Client: The target is LuxN, the autoinducer 1 sensor kinase/phosphatase from Flavobacteriaceae, possibly just one domain of it. Where does the 65-residue minibinder sit?

Target: MQLKPVFLVIEDNLIDQLVITQLLTKGMQIEQIVIANNGKEGIEWLTTQKKNQSLIILLDIQMPIMNGFEFLDAFHKLNKEIKKETQIYVLSSTLDPEELEHINKNDDVSGFLNKPFPIEEFKRKFS

Starting binder: MTPAEYLRLFIRINEQNLRDMMGLLEDFRDTWYASGDPRDQSLYEQGMRRHARYNRGLERRYAQQ

Backbone model:
Amino acid sequence: MQLKPVFLVIEDNLIDQLVITQLLTKGMQIEQIVIANNGKEGIEWLTTQKKNQSLIILLDIQMPIMNGFEFLDAFHKLNKEIKKETQIYVLSSTLDPEELEHINKNDDVSGFLNKPFPIEEFKRKFS
Amino acid sequence: MTPAEYLRLFIRINEQNLRDMMGLLEDFRDTWYASGDPRDQSLYEQGMRRHARYNRGLERRYAQQ
């Protein structure tokens, strides 16, 4: 039996948080979902949690406090043990070519998803 | 895949995502209104505004080409 990953959802908008968590819970039966309202909260959780499971980060790129690019820079500097078995999926409501190229160059990023959260597309990438 | 084929696929995916979001909002509407709490009713209204924002973004993409 394979353990399901912990999901860290880094998103400042309450409705987007709700949509993501409901789709993960109902669509993928995910039981461990942590909400961070900005990049700073996300980094803080990462540095204070204990590791014991795979981690999926869903990261909104456009946030007012420590935006998603700033989060990625901070994440890159974290201890390798924290980053082990972590996948990051960047969420955005735009398809800006410069943002996409910037994201594609980041070795810590596993994928890119458009908002609203695309549960069926995400399930396909995850399987 | 041609640029036109990519655009059609992008639009189809976003239309499905918008339908999924609307379905969730509709599933919660009765629960939020039955609570009698204005803060819960505000969540449905916030959800509808967010959905409209995403829908307008998709419509702007259509208008651009």
């Amino acid at each position: 039996m394979q353990l399901k990953p912990v999901f860290l959802v880094i998103e400042d908008n309450l409705i987007d948080q709700l949509v993501i968590t409901q789709l993960l819970t109902k669509g993928m039966q995910i039981e461990q979902i942590v909400i961070a309202n900005n990049g700073k909260e996300g980094i803080e959780w990462l540095t204070t949690q204990k590791k014991n499971q795979s981690l999926i980060i869903l990261l909104d790129i456009q946030m007012p406090i420590m935006n998603g690019f700033e989060f990625l820079d901070a994440f890159h500097k974290l201890n390798k043990e924290i980053k082990k078995e972590t996948q990051i999926y960047v969420l955005s409501s735009t398809l800006d070519p410069e943002e996409l190229e910037h994201i594609n160059k980041n070795d810590d990023v596993s994928g890119f998803l458009n908002k609203p959260f695309p549960i069926e597309e995400f399930k396909r990438k995850f399987s | 895949m041609t640029p036109a084929e990519y655009l059609r696929l992008f639009i189809r995916i976003n239309e499905q995502n918008l339908r999924d979001m609307m379905g969730l909002l509709e599933d919660f509407r009765d629960t939020w209104y039955a609570s009698g709490d204005p803060r819960d009713q505000s969540l449905y209204e916030q959800g509808m505004r967010r959905h409209a924002r995403y829908n307008r973004g998709l419509e702007r993409r259509y208008a651009q080409q």

Consultant: Two binder helices lie across target helices and neighboring loops, a surface of mixed nonpolar and polar side chains. Every structure, and every gain, loss or neutral effect, is a computational estimate rather than a measurement.

Client: The first trial is N17D. Binder N17, on helix 1, rests against target P116 and P118. What happens?

Consultant: The mutation is predicted to destabilize the complex greatly, and no reliable pose emerges. Aspartate is about the size of asparagine, so the likely cost is burying a charge against nonpolar proline rings.

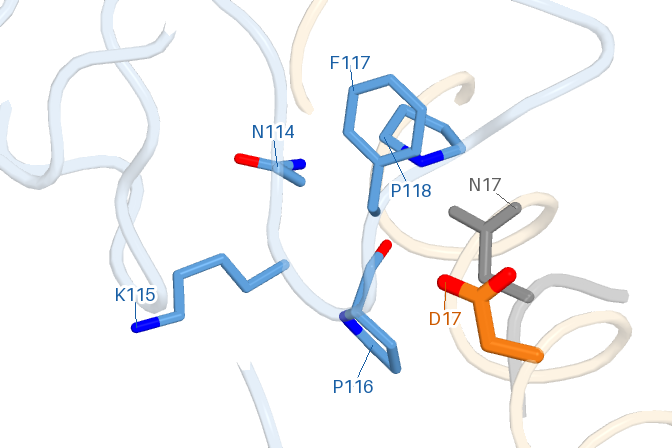
N17D overlaid on the earlier pose near target P116 and P118, with the old side chain gray, the new one orange and target residues blue. The close-ups each come from a single predicted structure, whose polar contacts are dashed; the text counts only contacts that most of the models share.

Client: And G47V? This helix 2 glycine only grazes target I15.

Consultant: A large destabilization is predicted, with the binder's placement uncertain. Glycine may let the helix approach I15 closely, leaving no room for a branched side chain.

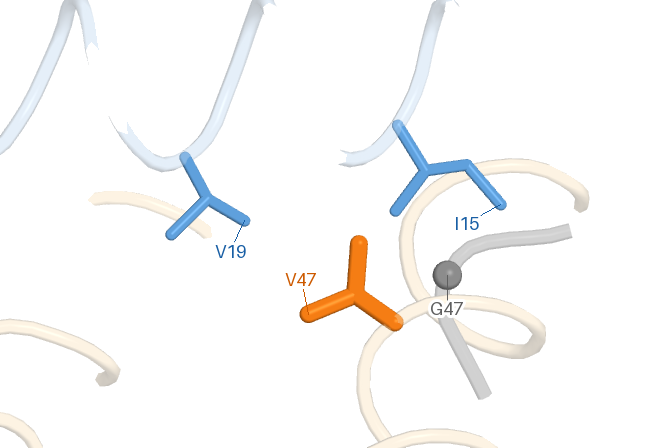
G47V beside target I15 and V19.

Client: What about N17H, replacing the asparagine against target P116 and P118?

Consultant: Histidine is predicted to destabilize the complex severely. There is no dependable pose to inspect, but its ring is probably too bulky for the space.

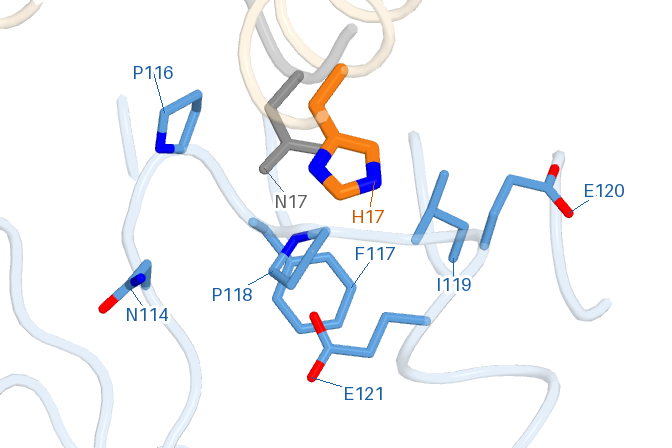
N17H with target P116, F117 and P118.

Client: Binder R50, on helix 2, touches target N13 and I15 and forms a salt bridge with D16, while lying near the target's positive K115. What does R50A do?

Consultant: It is predicted to destabilize the complex greatly, leaving no convincing arrangement. The salt bridge and packing apparently outweigh any repulsion from K115.

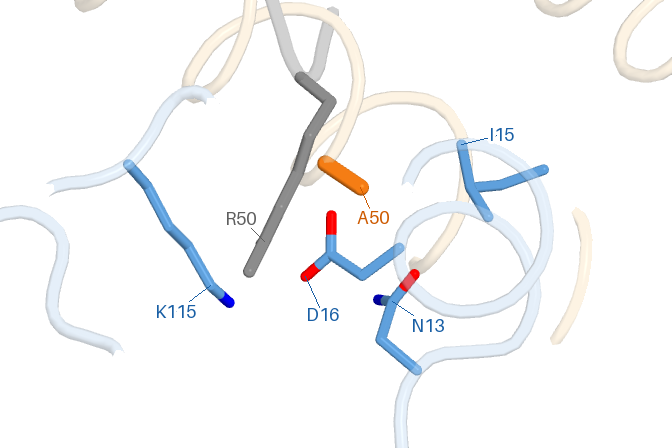
R50A with target N13, I15, D16 and K115.

Client: F28A removes a helix 1 ring that leans on target Q22. How does that fare?

Consultant: Predicted stability is about the same. Alanine makes no steady contact, and binder W32 also loses its contact with target L18, so neither interaction seems essential. The starting binder remains the best design so far.

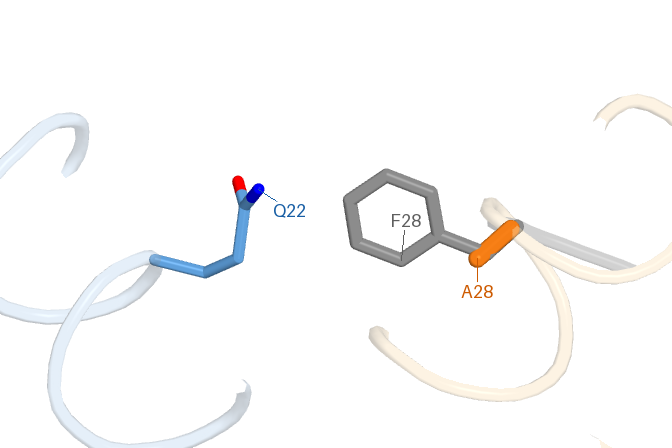
F28A beside target Q22.

Client: What if R50Q replaces the arginine that pairs with target D16?

Consultant: That is predicted to destabilize the complex, though less than alanine does, and the pose is unresolved. Glutamine may retain some polar interaction, but it cannot supply a salt bridge.

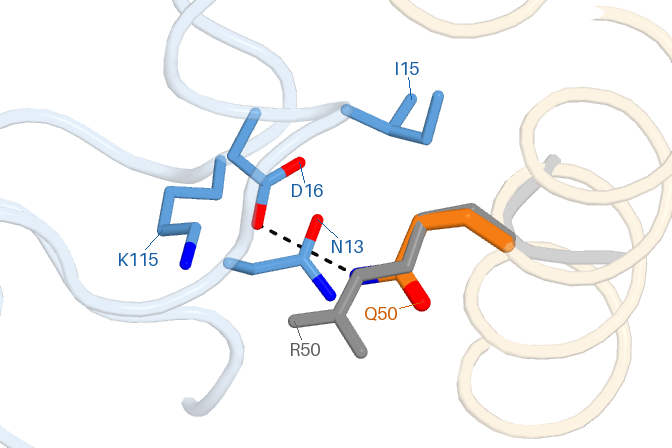
R50Q near target N13, I15, D16 and K115.

Client: The same arginine also lies against target I15. What about R50I?

Consultant: Here the predicted destabilization is large, again without a trustworthy pose. Isoleucine offers nonpolar surface but nothing for target D16. Together, these replacements suggest that the position needs reach and positive charge.

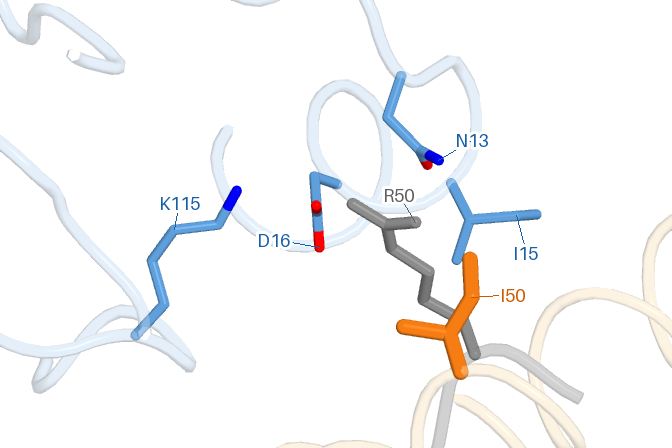
R50I near target N13, I15, D16 and K115.

Client: W32I changes the helix 1 tryptophan that touches target L18. What is the result?

Consultant: It is predicted to destabilize the complex sharply, and the binder cannot be placed reliably. The contacts don't explain this, since F28A loses that same interaction at no evident cost. Tryptophan might instead support the binder's own fold.

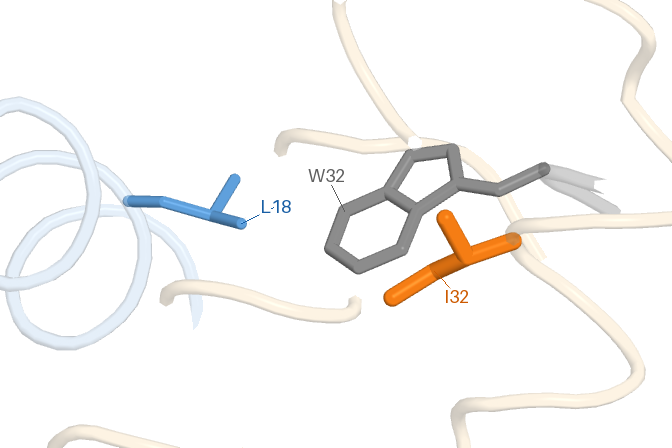
W32I superimposed on the earlier pose beside target L18.

Client: Binder L24, on helix 1, nestles against target V19, Q22 and L23. How does L24H do?

Consultant: The prediction is a far less stable complex with no clear pose. A rigid, polar ring probably fits poorly on this largely nonpolar helix face.

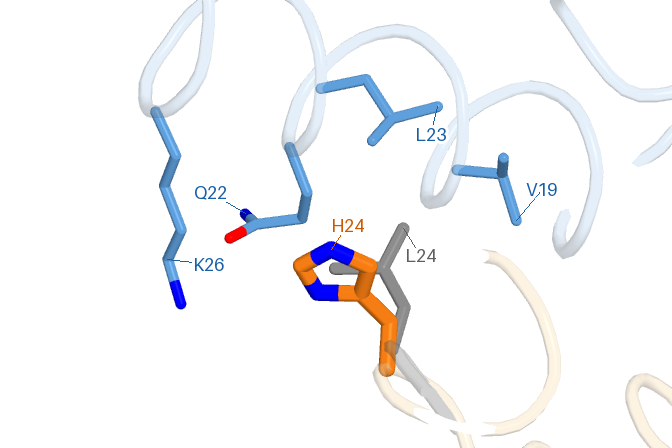
L24H overlaid on the earlier pose with target V19, Q22, L23 and K26.

Client: And Y54Q? This helix 2 tyrosine hydrogen-bonds to target D16 and contacts the target's S93, K115 and P116.

Consultant: Glutamine is predicted to destabilize the complex greatly, leaving its geometry in doubt. Tyrosine likely does two jobs, reaching D16 with its hydroxyl while its ring covers the loops. The shorter glutamine would struggle to do both.

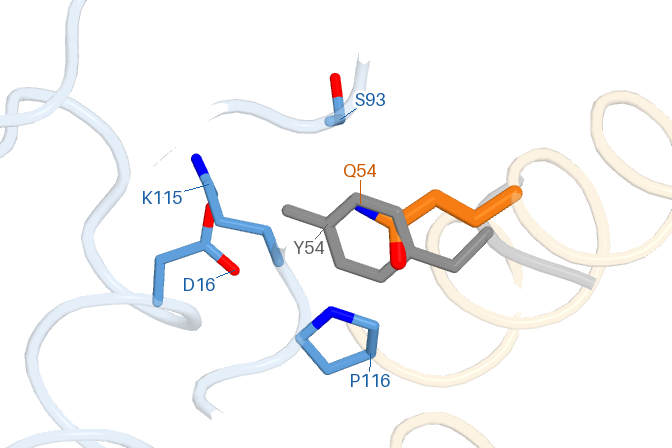
Y54Q among target D16, S93, K115 and P116.

Client: L24V shortens the leucine facing target V19, Q22 and L23. What follows?

Consultant: It is predicted to stabilize the complex greatly and is carried forward into the best design so far. Valine touches the same residues, so the contacts alone don't explain the gain. A compact nonpolar side chain may let the helices sit together more comfortably.

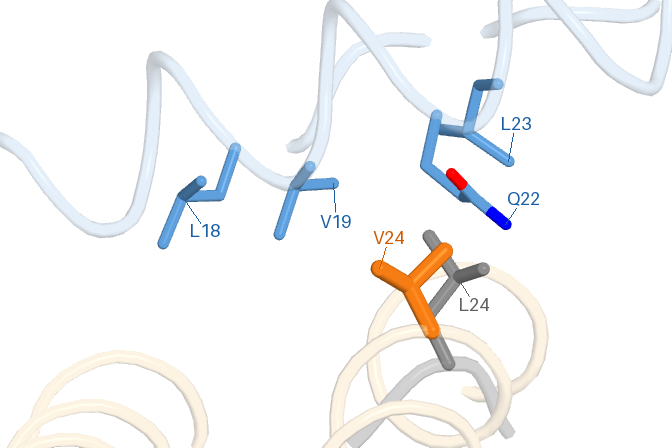
L24V against target V19, Q22 and L23.

Client: On that background, what about D20M? The helix 1 aspartate just brushes target L23 and I119.

Consultant: Predicted stability is essentially unchanged, so the mutation is not kept. Methionine does settle against both residues, but the cost of ordering its flexible chain may offset the added contact.

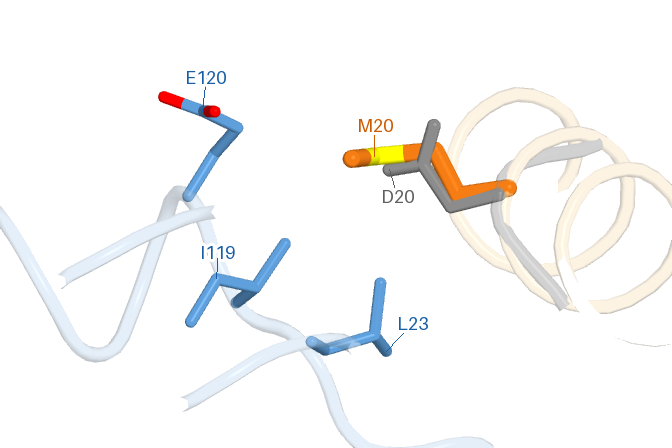
D20M near target L23, I119 and E120.

Client: In the best design so far, binder N17 touches target P118. What does N17F do?

Consultant: Phenylalanine is predicted to destabilize the complex severely, with no credible pose. Aromatic rings often stack well on proline, but here, as with histidine, there is probably too little room.

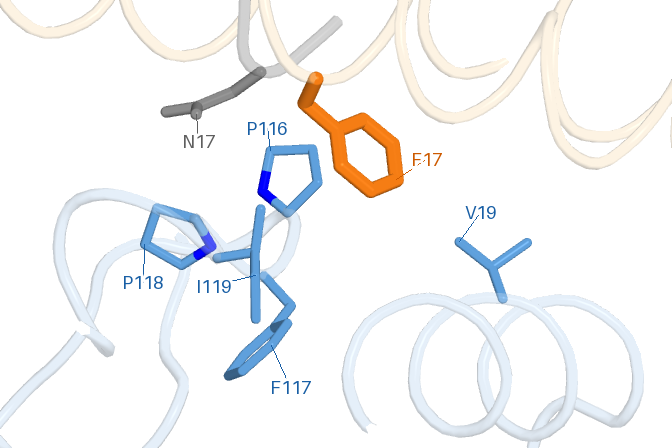
N17F with target V19, P116, F117 and P118.

Client: Q46V replaces a helix 2 glutamine lying against target I15. Does it matter?

Consultant: The predicted effect is neutral, and glutamine stays. Valine keeps the I15 contact, which suggests that either side chain offers enough surface there.

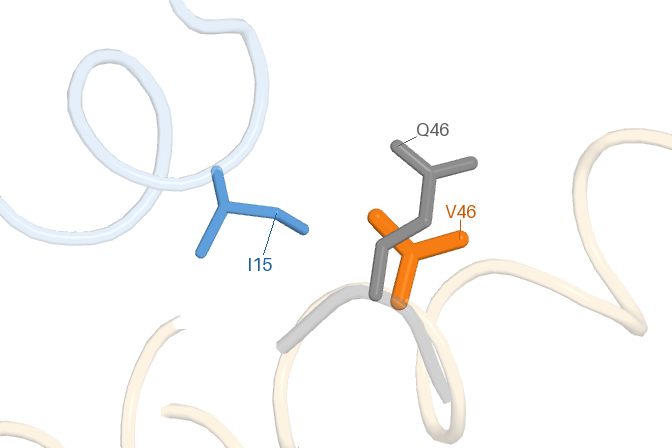
Q46V beside target I15.

Client: The binder's own L18, in helix 1, touches target P116. What about L18P?

Consultant: Proline is predicted to destabilize the complex greatly, and the pose becomes unreliable. It lacks the backbone NH needed for helical hydrogen bonding, so it likely distorts helix 1 as well as removing leucine's packing.

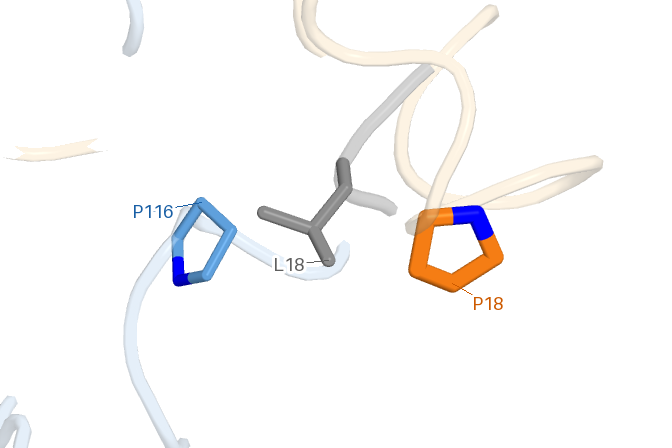
L18P laid over the earlier pose beside target P116.

Client: Binder N14, on helix 1, has no consistent contact with the target. How does N14K fare?

Consultant: It is predicted to stabilize the complex, and joins L24V in the best design so far. Lysine hydrogen-bonds to target N114 and the backbone of target K115, and lies against the adjacent P116. Binder N17 also regains its P116 contact. Lysine's length probably bridges a gap that asparagine cannot.

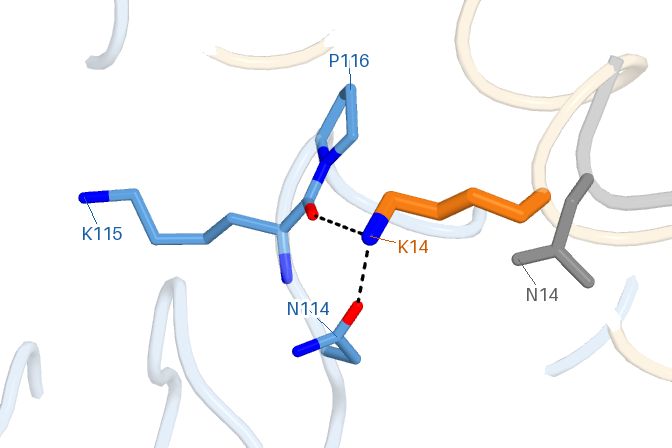
N14K with target N114, K115 and P116.

Client: With L24V+N14K in place, what does N17A do to the position facing target P116 and P118?

Consultant: Alanine is predicted to stabilize the complex greatly, and it is kept. It still touches both prolines. Elsewhere, binder F10 gains contact with target N114, binder I13 meets target E121, and binder D27 hydrogen-bonds to target Q22. Binder F28 and W32 lose their respective contacts with target Q22 and L18.

A small, nonpolar, helix-favoring residue plausibly lets helix 1 settle against the loop. That reading also fits the losses with charged aspartate and bulky histidine and phenylalanine.

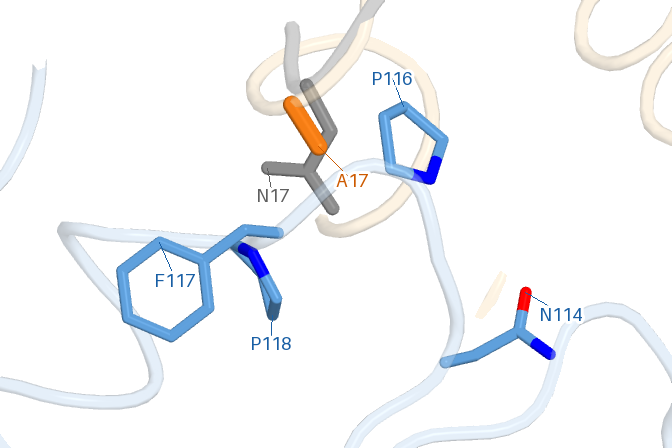
N17A facing target N114, P116, F117 and P118.

Client: Which design is best overall?

Consultant: It is N14K+N17A+L24V, whose complex is predicted to be far more stable than the starting one, with a confidently modelled interface.

Final binder: MTPAEYLRLFIRIKEQALRDMMGVLEDFRDTWYASGDPRDQSLYEQGMRRHARYNRGLERRYAQQ

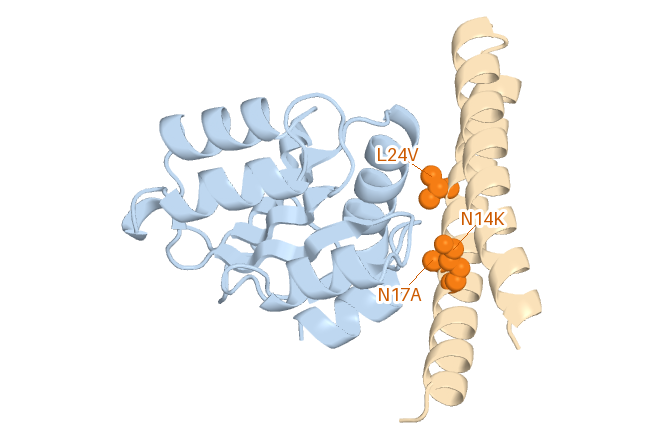
The whole final complex, with the target pale blue, the binder pale orange and the side chains of N14K+N17A+L24V as orange spheres.

Client: So what does this target want from a binder?

Consultant: The predictions favor a close fit around the target's P116 loop. On binder helix 1, that means a small alanine at 17, a long hydrogen-bond donor such as lysine at 14, and nonpolar packing from L18 and M21, though M21 is never varied. At 24, they favor compact valine against target V19, Q22 and L23.

On helix 2, they favor R50 and Y54, which engage target D16 through a salt bridge and a hydrogen bond, and glycine over valine at 47. Binder positions 20, 28 and 46 each tolerate the one replacement tried.

The predictions argue against negative charge or bulk at 17, a polar ring at 24, proline at 18, and giving up binder R50, Y54 or W32, although the tryptophan's role remains unclear.